# Editing a minibinder against a SUI1 domain-containing protein

The target was a SUI1 domain-containing protein from Gemmataceae.

Target sequence: MAKVFRTTLFVSADLAKAEGARAAFDSAAGRLGMPWRGVTVAPAAFAGVEVIVPLDGSAPDGWTGRVEKWAAGDTGAAAAGLIARLLGGSDEELPPKPASPPPPAPPKKVHTVKLSRETAGRKGKGVTVVSELPLGEDALKELATQLKNKCGTGGTAKDGRIEIQGDHRDKLAQELEKLGYKVKRSGG

Starting binder: SERRERRLAQFPDVSVEEAYIYGRILIKHSGPDPDSPLNRRYREELREAYLAGDRDAAYATIGKIFAQ

Backbone model:
């Protein structure tokens, strides 16, 4: 039997957003061995398109076929959820999570992060380093962006560490404590 | 087993939300009876892990599904 790929069209005024969704969808479909593939450019008369996924509006004028939503939040979860719905699983929606506070009271240890300063080869200047973070790469990058914005300076995130230009130990400790971490300072 | 570990390696660094959805998809396609007692238990385990935000628990359940 010849393989037939079933086409999903991702639509956004922002092409980078549409390409991001398409890439996540193709990766999830490939991981599961499913026959779906995404496109971001509509073929003439929507030829071969089975479903349209509008990311920031409604389906294009003239489309009367299936429309599926793109879930907000985690792009990987949105792609997996779309595949679940395409498989006919309307009951595959994520259960509601508690809307508010951080995970409460089963006995949960507060994670301690390390705050230090590194000045090797940089007299009078240096970086403030946050380490021992219990975060994956994406969450680490998000935290780094948040901390850079709070300090008004540059920095990087890699290898489980965040480096912020300058000496911002007091500010970073305050921000990390607001996020629920205990902060261990090393000398410096 | 080695086969279980290789299949789990296909799911590194997914969120608990992703793991939940993938686990539900795998239950539907892992064998002839997605409503077997084991698969009903695995759906409950995935739901519990998701609600707790416990990514490691979700991964453990995916591993059990692969071991069937």
């Amino acid at each position: 039997m010849a393989k037939v790929f079933r086409t999903t069209l991702f639509v956004s005024a922002d092409l980078a957003k549409a390409e991001g969704a398409r890439a996540a969808f193709d990766s999830a479909a490939g991981r599961l061995g499913m026959p779906w593939r995404g496109v971001t450019v509509a073929p003439a008369a929507f030829a071969g398109v089975e479903v349209i996924v509008p990311l920031d509006g409604s389906a294009p004028d003239g489309w009367t076929g299936r429309v599926e939503k793109w879930a907000a939040g985690d792009t990987g979860a949105a792609a997996a959820g779309l595949i679940a719905r395409l498989l006919g699983g309307s009951d595959e929606e994520l259960p509601p999570k508690p809307a508010s506070p951080p995970p409460p009271a089963p006995p949960k240890k507060v994670h301690t992060v390390k705050l230090s300063r590194e000045t090797a080869g940089r007299k009078g200047k240096g970086v403030t380093v946050v380490s021992e973070l219990p975060l994956g790469e994406d969450a680490l990058k998000e935290l780094a962006t948040q901390l850079k914005n709070k300090c008004g300076t540059g920095g990087t995130a890699k290898d489980g560490r965040i480096e912020i230009q300058g000496d911002h130990r007091d500010k970073l400790a305050q921000e990390l404590e607001k996020l629920g971490y205990k902060v261990k300072r090393s000398g410096g | 087993s080695e086969r279980r570990e290789r299949r789990l390696a296909q799911f590194p660094d997914v969120s608990v939300e992703e793991a939940y959805i993938y686990g539900r998809i795998l239950i539907k396609h892992s064998g002839p009876d997605p409503d077997s007692p084991l698969n009903r238990r695995y759906r409950e385990e995935l739901r519990e892990a998701y609600l707790a935000g416990d990514r490691d628990a979700a991964y453990a359940t995916i591993g059990k599904i692969f071991a069937q």

All structures and binding outcomes described here were computational predictions, and none was measured.

Design 1. The starting binder, our first reference, received Q10L and S30F. Q10 made a backbone hydrogen bond to target R31, while S30, in a loop, had no steady partner. The predicted call was far better, and this became the reference. L10 kept the hydrogen bond and also lay against target R31, as did binder V14, and F30 reached target M34. Added nonpolar contact probably helped, though neither edit was tested alone.

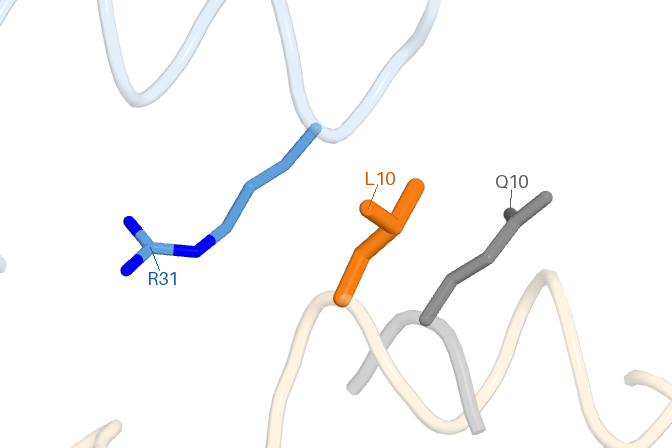
Q10L beside target R31, with the old side chain gray, the new one orange and the target blue. In every panel, a dashed line is a polar contact in that particular model; some don't hold up in repeat predictions, and the text doesn't count them.

Design 2. L10F changed the helix 1 leucine on target R31, and Y50L changed a helix 3 tyrosine that covered target L94, P95 and K97 and hydrogen-bonded to the P95 backbone. The computed verdict was strongly destabilizing for binding. The pose shifted, F10 only grazed R31, and L50 kept just L94 and P95. Binder E17 also lost its salt bridge to target K97. Either edit could have unseated the binder.

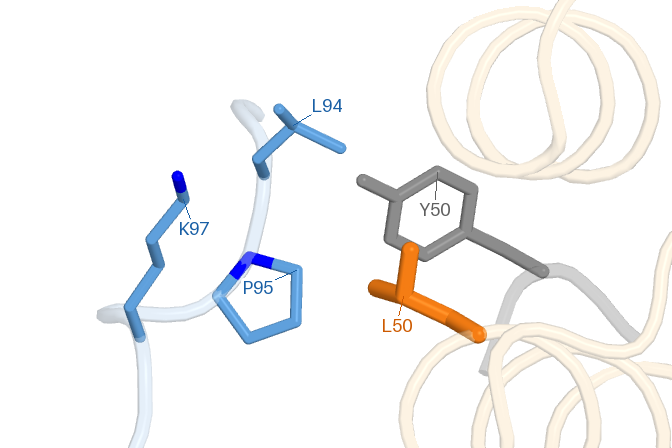
Y50L with target L94, P95 and K97.

Design 3. Y22F came with L38E. Y22, in helix 2, sat among target A28, R31, L32 and A80 and hydrogen-bonded to R31; L38, in helix 3, made no lasting contact. The model gave a regression from the reference. F22 lost the hydrogen bond and the A80 contact, and binder E18 came off target A77. The missing hydroxyl was a plausible cause, although L38E may have contributed.

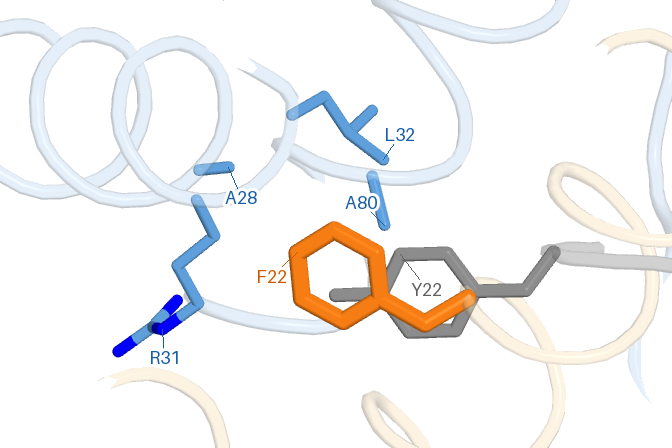
Y22F among target A28, R31, L32 and A80.

Design 4. R7Q in helix 1 and T61V in helix 4 replaced residues with no steady hold on the target. The prediction came out better, and both edits were carried forward. Q7 hydrogen-bonded to the backbone of target R31, while V61 stayed out of the interface. A neutral amide may have suited the neighborhood of R31 better than another arginine, but I could not exclude an effect of valine on the fold.

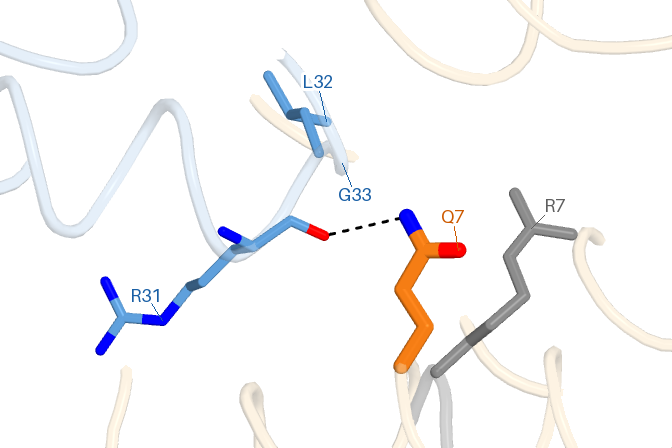
R7Q near target R31, L32 and G33, with the old binder laid onto the new pose.

Design 5. E18D and Y20L both fell in helix 2. E18 formed a salt bridge with target R31 and rested on G76 and A77, near the like charge of D74; Y20 lay on target L94 and P95. The pair was predicted to be strongly destabilizing for binding. The binder could not be placed reliably, so there were no new contacts to read. Aspartate may have been too short for the bridge, or leucine a poor substitute for the ring.

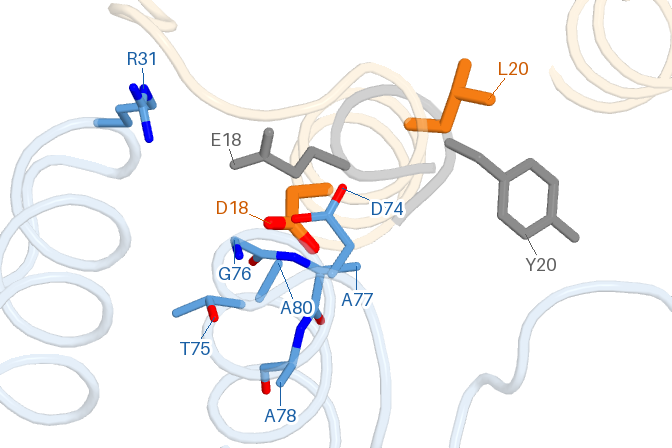
E18D and Y20L laid onto the earlier pose, with target residues including R31, D74, G76 and A77.

Design 6. Y22I replaced the tyrosine hydrogen-bonded to target R31, and H29W the helix 2 histidine touching target L87. This was a large computed regression from the reference, with no dependable pose. I suspected the loss of the tyrosine's ring and hydroxyl, though a bulky tryptophan could also have crowded L87.

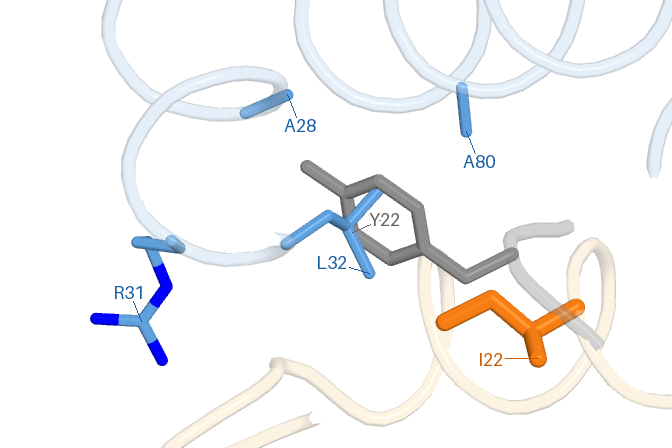
Y22I with target A28, R31, L32 and A80.

Design 7. R24M and R47H changed two arginines, the first in helix 2 and salt-bridged to target E92, the second in helix 3 against target P95. The modelled call was far worse. H47 still met P95, but M24 had no steady partner, and binder Q7 and E18 lost their respective contacts with target R31's backbone and A77. Removing positive charge near an acidic stretch of the target may have loosened the wider interface.

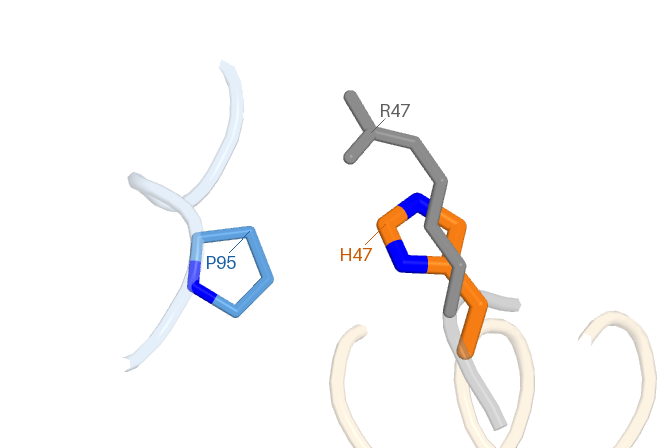
R47H beside target P95.

Design 8. P12R changed a helix 1 proline with no regular target contact, and L51R a helix 3 leucine that brushed target P95, P96 and P98. The predicted verdict was stabilizing for binding, and this became the reference. R12 found no partner and R51 only skimmed P98, so the contacts did not explain the gain. Replacing a proline might have steadied the helix.

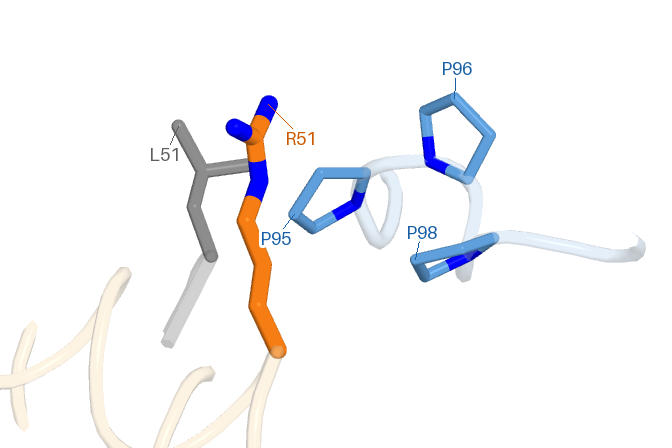
L51R near target P95, P96 and P98.

Design 9. F11M and E18A altered two partners of target R31: the helix 1 phenylalanine leaning on it and the glutamate paired with its charge. The prediction was a step back from the reference. M11 still touched R31, but A18 retained only target G76, and binder Y22 lost its hydrogen bond to R31. The glutamate may have helped hold that arginine where the tyrosine could reach it.

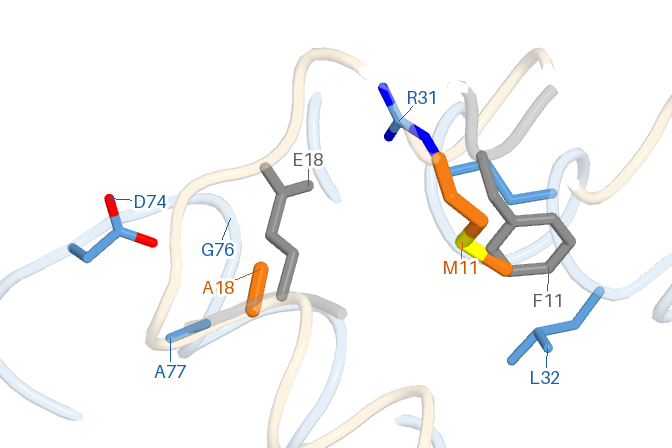
E18A and F11M with target R31, L32, D74, G76 and A77.

Design 10. S15M replaced a loop serine hydrogen-bonded to target D74, and Y20N the tyrosine on target L94 and P95. The computed call was far worse, and no trustworthy arrangement emerged. Methionine lacks serine's hydroxyl, and asparagine offers little nonpolar surface to a leucine and a proline, so either edit could have been responsible.

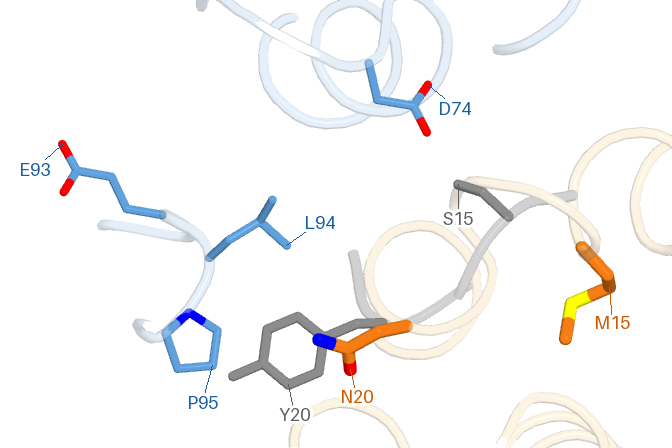
Y20N and S15M laid onto the earlier pose, with target D74, E93, L94 and P95.

Design 11. E17D was combined with the reversion R51L. E17, in helix 2, bridged to target K97, touched L94 and sat near D74; R51 grazed target P98. The modelled verdict was neutral for binding, so the reference stood. D17 preserved the glutamate's contacts, and L51 remained peripheral. This hinted that P12R had mattered more in design 8, unless the present edits offset each other.

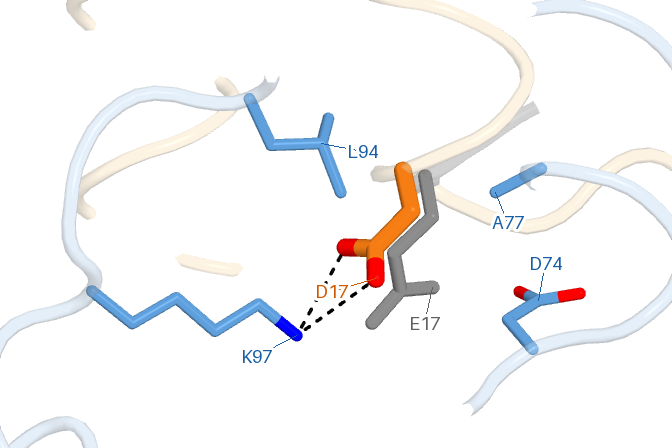
E17D with target D74, A77, L94 and K97.

Design 12. R24M was paired with L26Y, also in helix 2. By now R24 only brushed target E92, while L26 rested on target L32. The computation showed a regression from the reference. M24 likewise brushed E92 and Y26 stayed on L32, leaving no clear explanation in the contacts. Both designs containing R24M had lost ground, but neither isolated it.

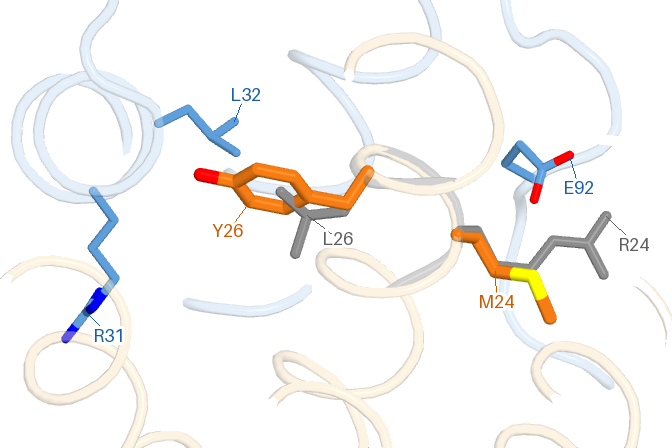
R24M and L26Y with target R31, L32 and E92, the old binder laid onto the new pose.

Design 13. V14A changed the loop valine against target R31, and Y59R a helix 4 tyrosine outside the interface. Together they were predicted to destabilize binding severely. Neither new residue held a target contact, binder Q7 and F11 lost their interactions with R31, and binder L26 left target L32. The valine may have braced the cluster around R31, or the tyrosine may have supported the binder's fold.

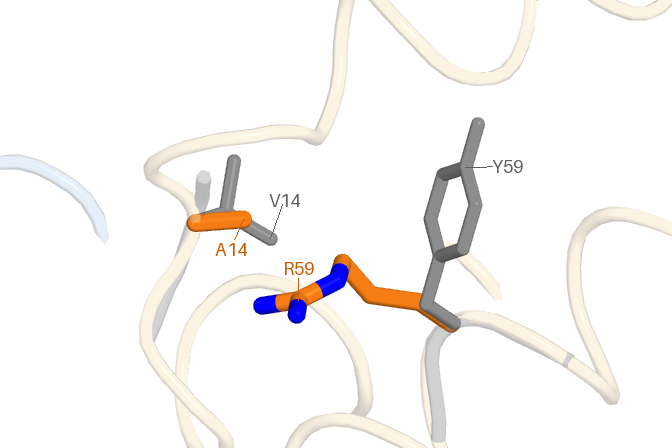
V14A and Y59R, the old binder laid onto the new pose, with no target residue near enough to draw.

Design 14. V16Q changed a helix 2 valine that skimmed target K97, and Y22W the tyrosine among target A28, R31, L32 and A80. The model placed this behind the reference. Q16 had no steady contact, and W22 additionally reached target I83 but lacked the hydrogen bond to R31. Binder Q7, I21 and I25 lost contacts with target R31, G81 and L32, respectively. The larger ring may have pushed its neighbors away.

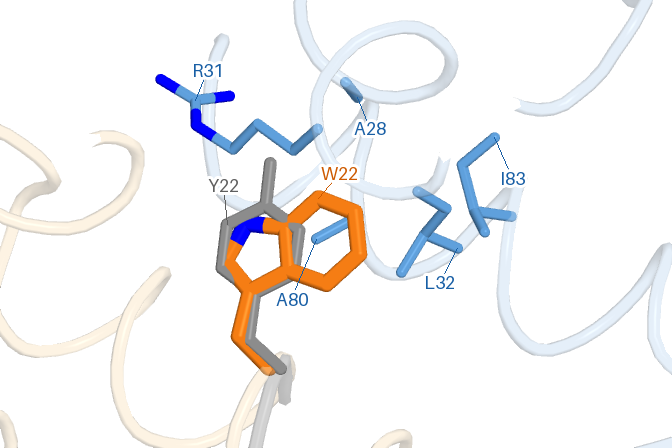
Y22W with target A28, R31, L32, A80 and I83, the old binder laid onto the new pose.

Design 15. E18L replaced the glutamate bridging to target R31, and I25V the helix 2 isoleucine on target L32 and A84. The predicted call was far worse, with the binder's placement uncertain. Leucine could not supply the salt bridge, and the smaller valine may have left the nonpolar patch underfilled.

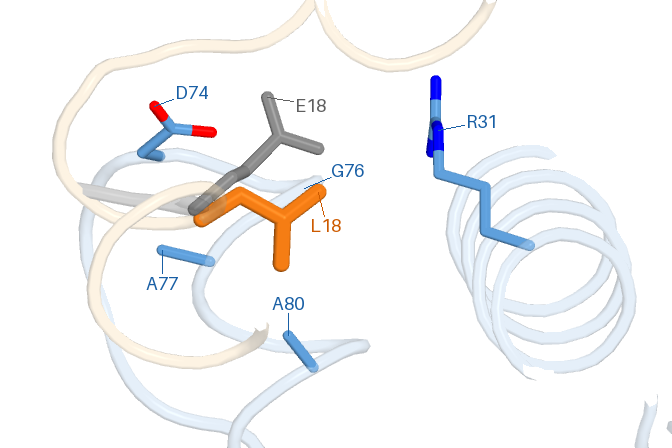
E18L laid onto the earlier pose, with target R31, D74, G76, A77 and A80.

Design 16. V14I and E18M changed the loop valine resting on target R31 and the glutamate salt-bridged to it. The computed verdict was strongly destabilizing for binding, and no reliable pose was found. Methionine has roughly glutamate's reach without its charge, which suggested that the charge mattered, although extra bulk at position 14 could also have hurt.

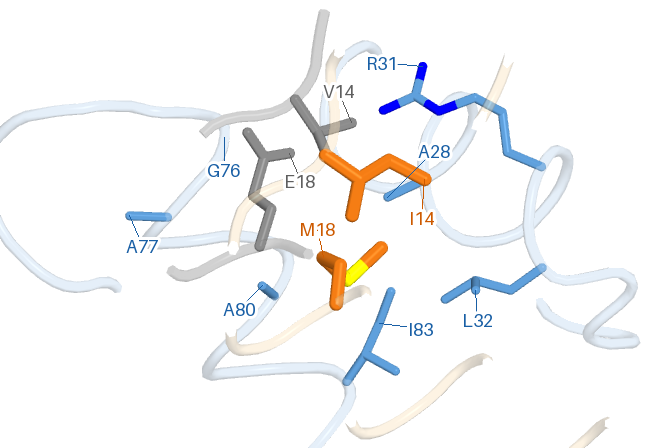
E18M and V14I with target residues including R31, L32, G76 and A77.

The best overall was design 8, which carried R7Q, Q10L, P12R, S30F, L51R and T61V. It was predicted to bind far better than the start, with a confidently modelled interface.

Final binder: SERRERQLALFRDVSVEEAYIYGRILIKHFGPDPDSPLNRRYREELREAYRAGDRDAAYAVIGKIFAQ

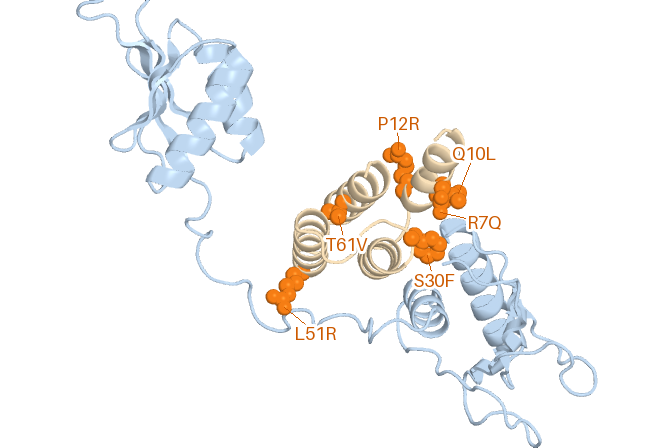
The final complex, with the target pale blue, the binder pale orange and side chains that differ from the start as orange spheres.

The predictions favored a binder that surrounded target R31: an amide at position 7 for its backbone, nonpolar L10, F11 and V14 against it, glutamate at 18 for its charge, and tyrosine at 22 for a hydrogen bond. Binder I21, I25, L26, H29 and F30 covered the nonpolar surface formed by target L32, M34 and the helix from A77 to L87. Along the target's L94 to K97 loop, the favored residues were tyrosines at 20 and 50 and either acid at 17, while binder S15 supplied a hydrogen bond to target D74.

The predictions disfavored every design that shortened or neutralized binder E18, or that replaced Y20, Y22 or R24. Designs with a larger residue at 10 or a smaller one at 14, 25 or 50 also fared poorly. Because the edits came in pairs, these preferences remained inferences, best supported at E18 and Y22, where several different replacements pointed the same way.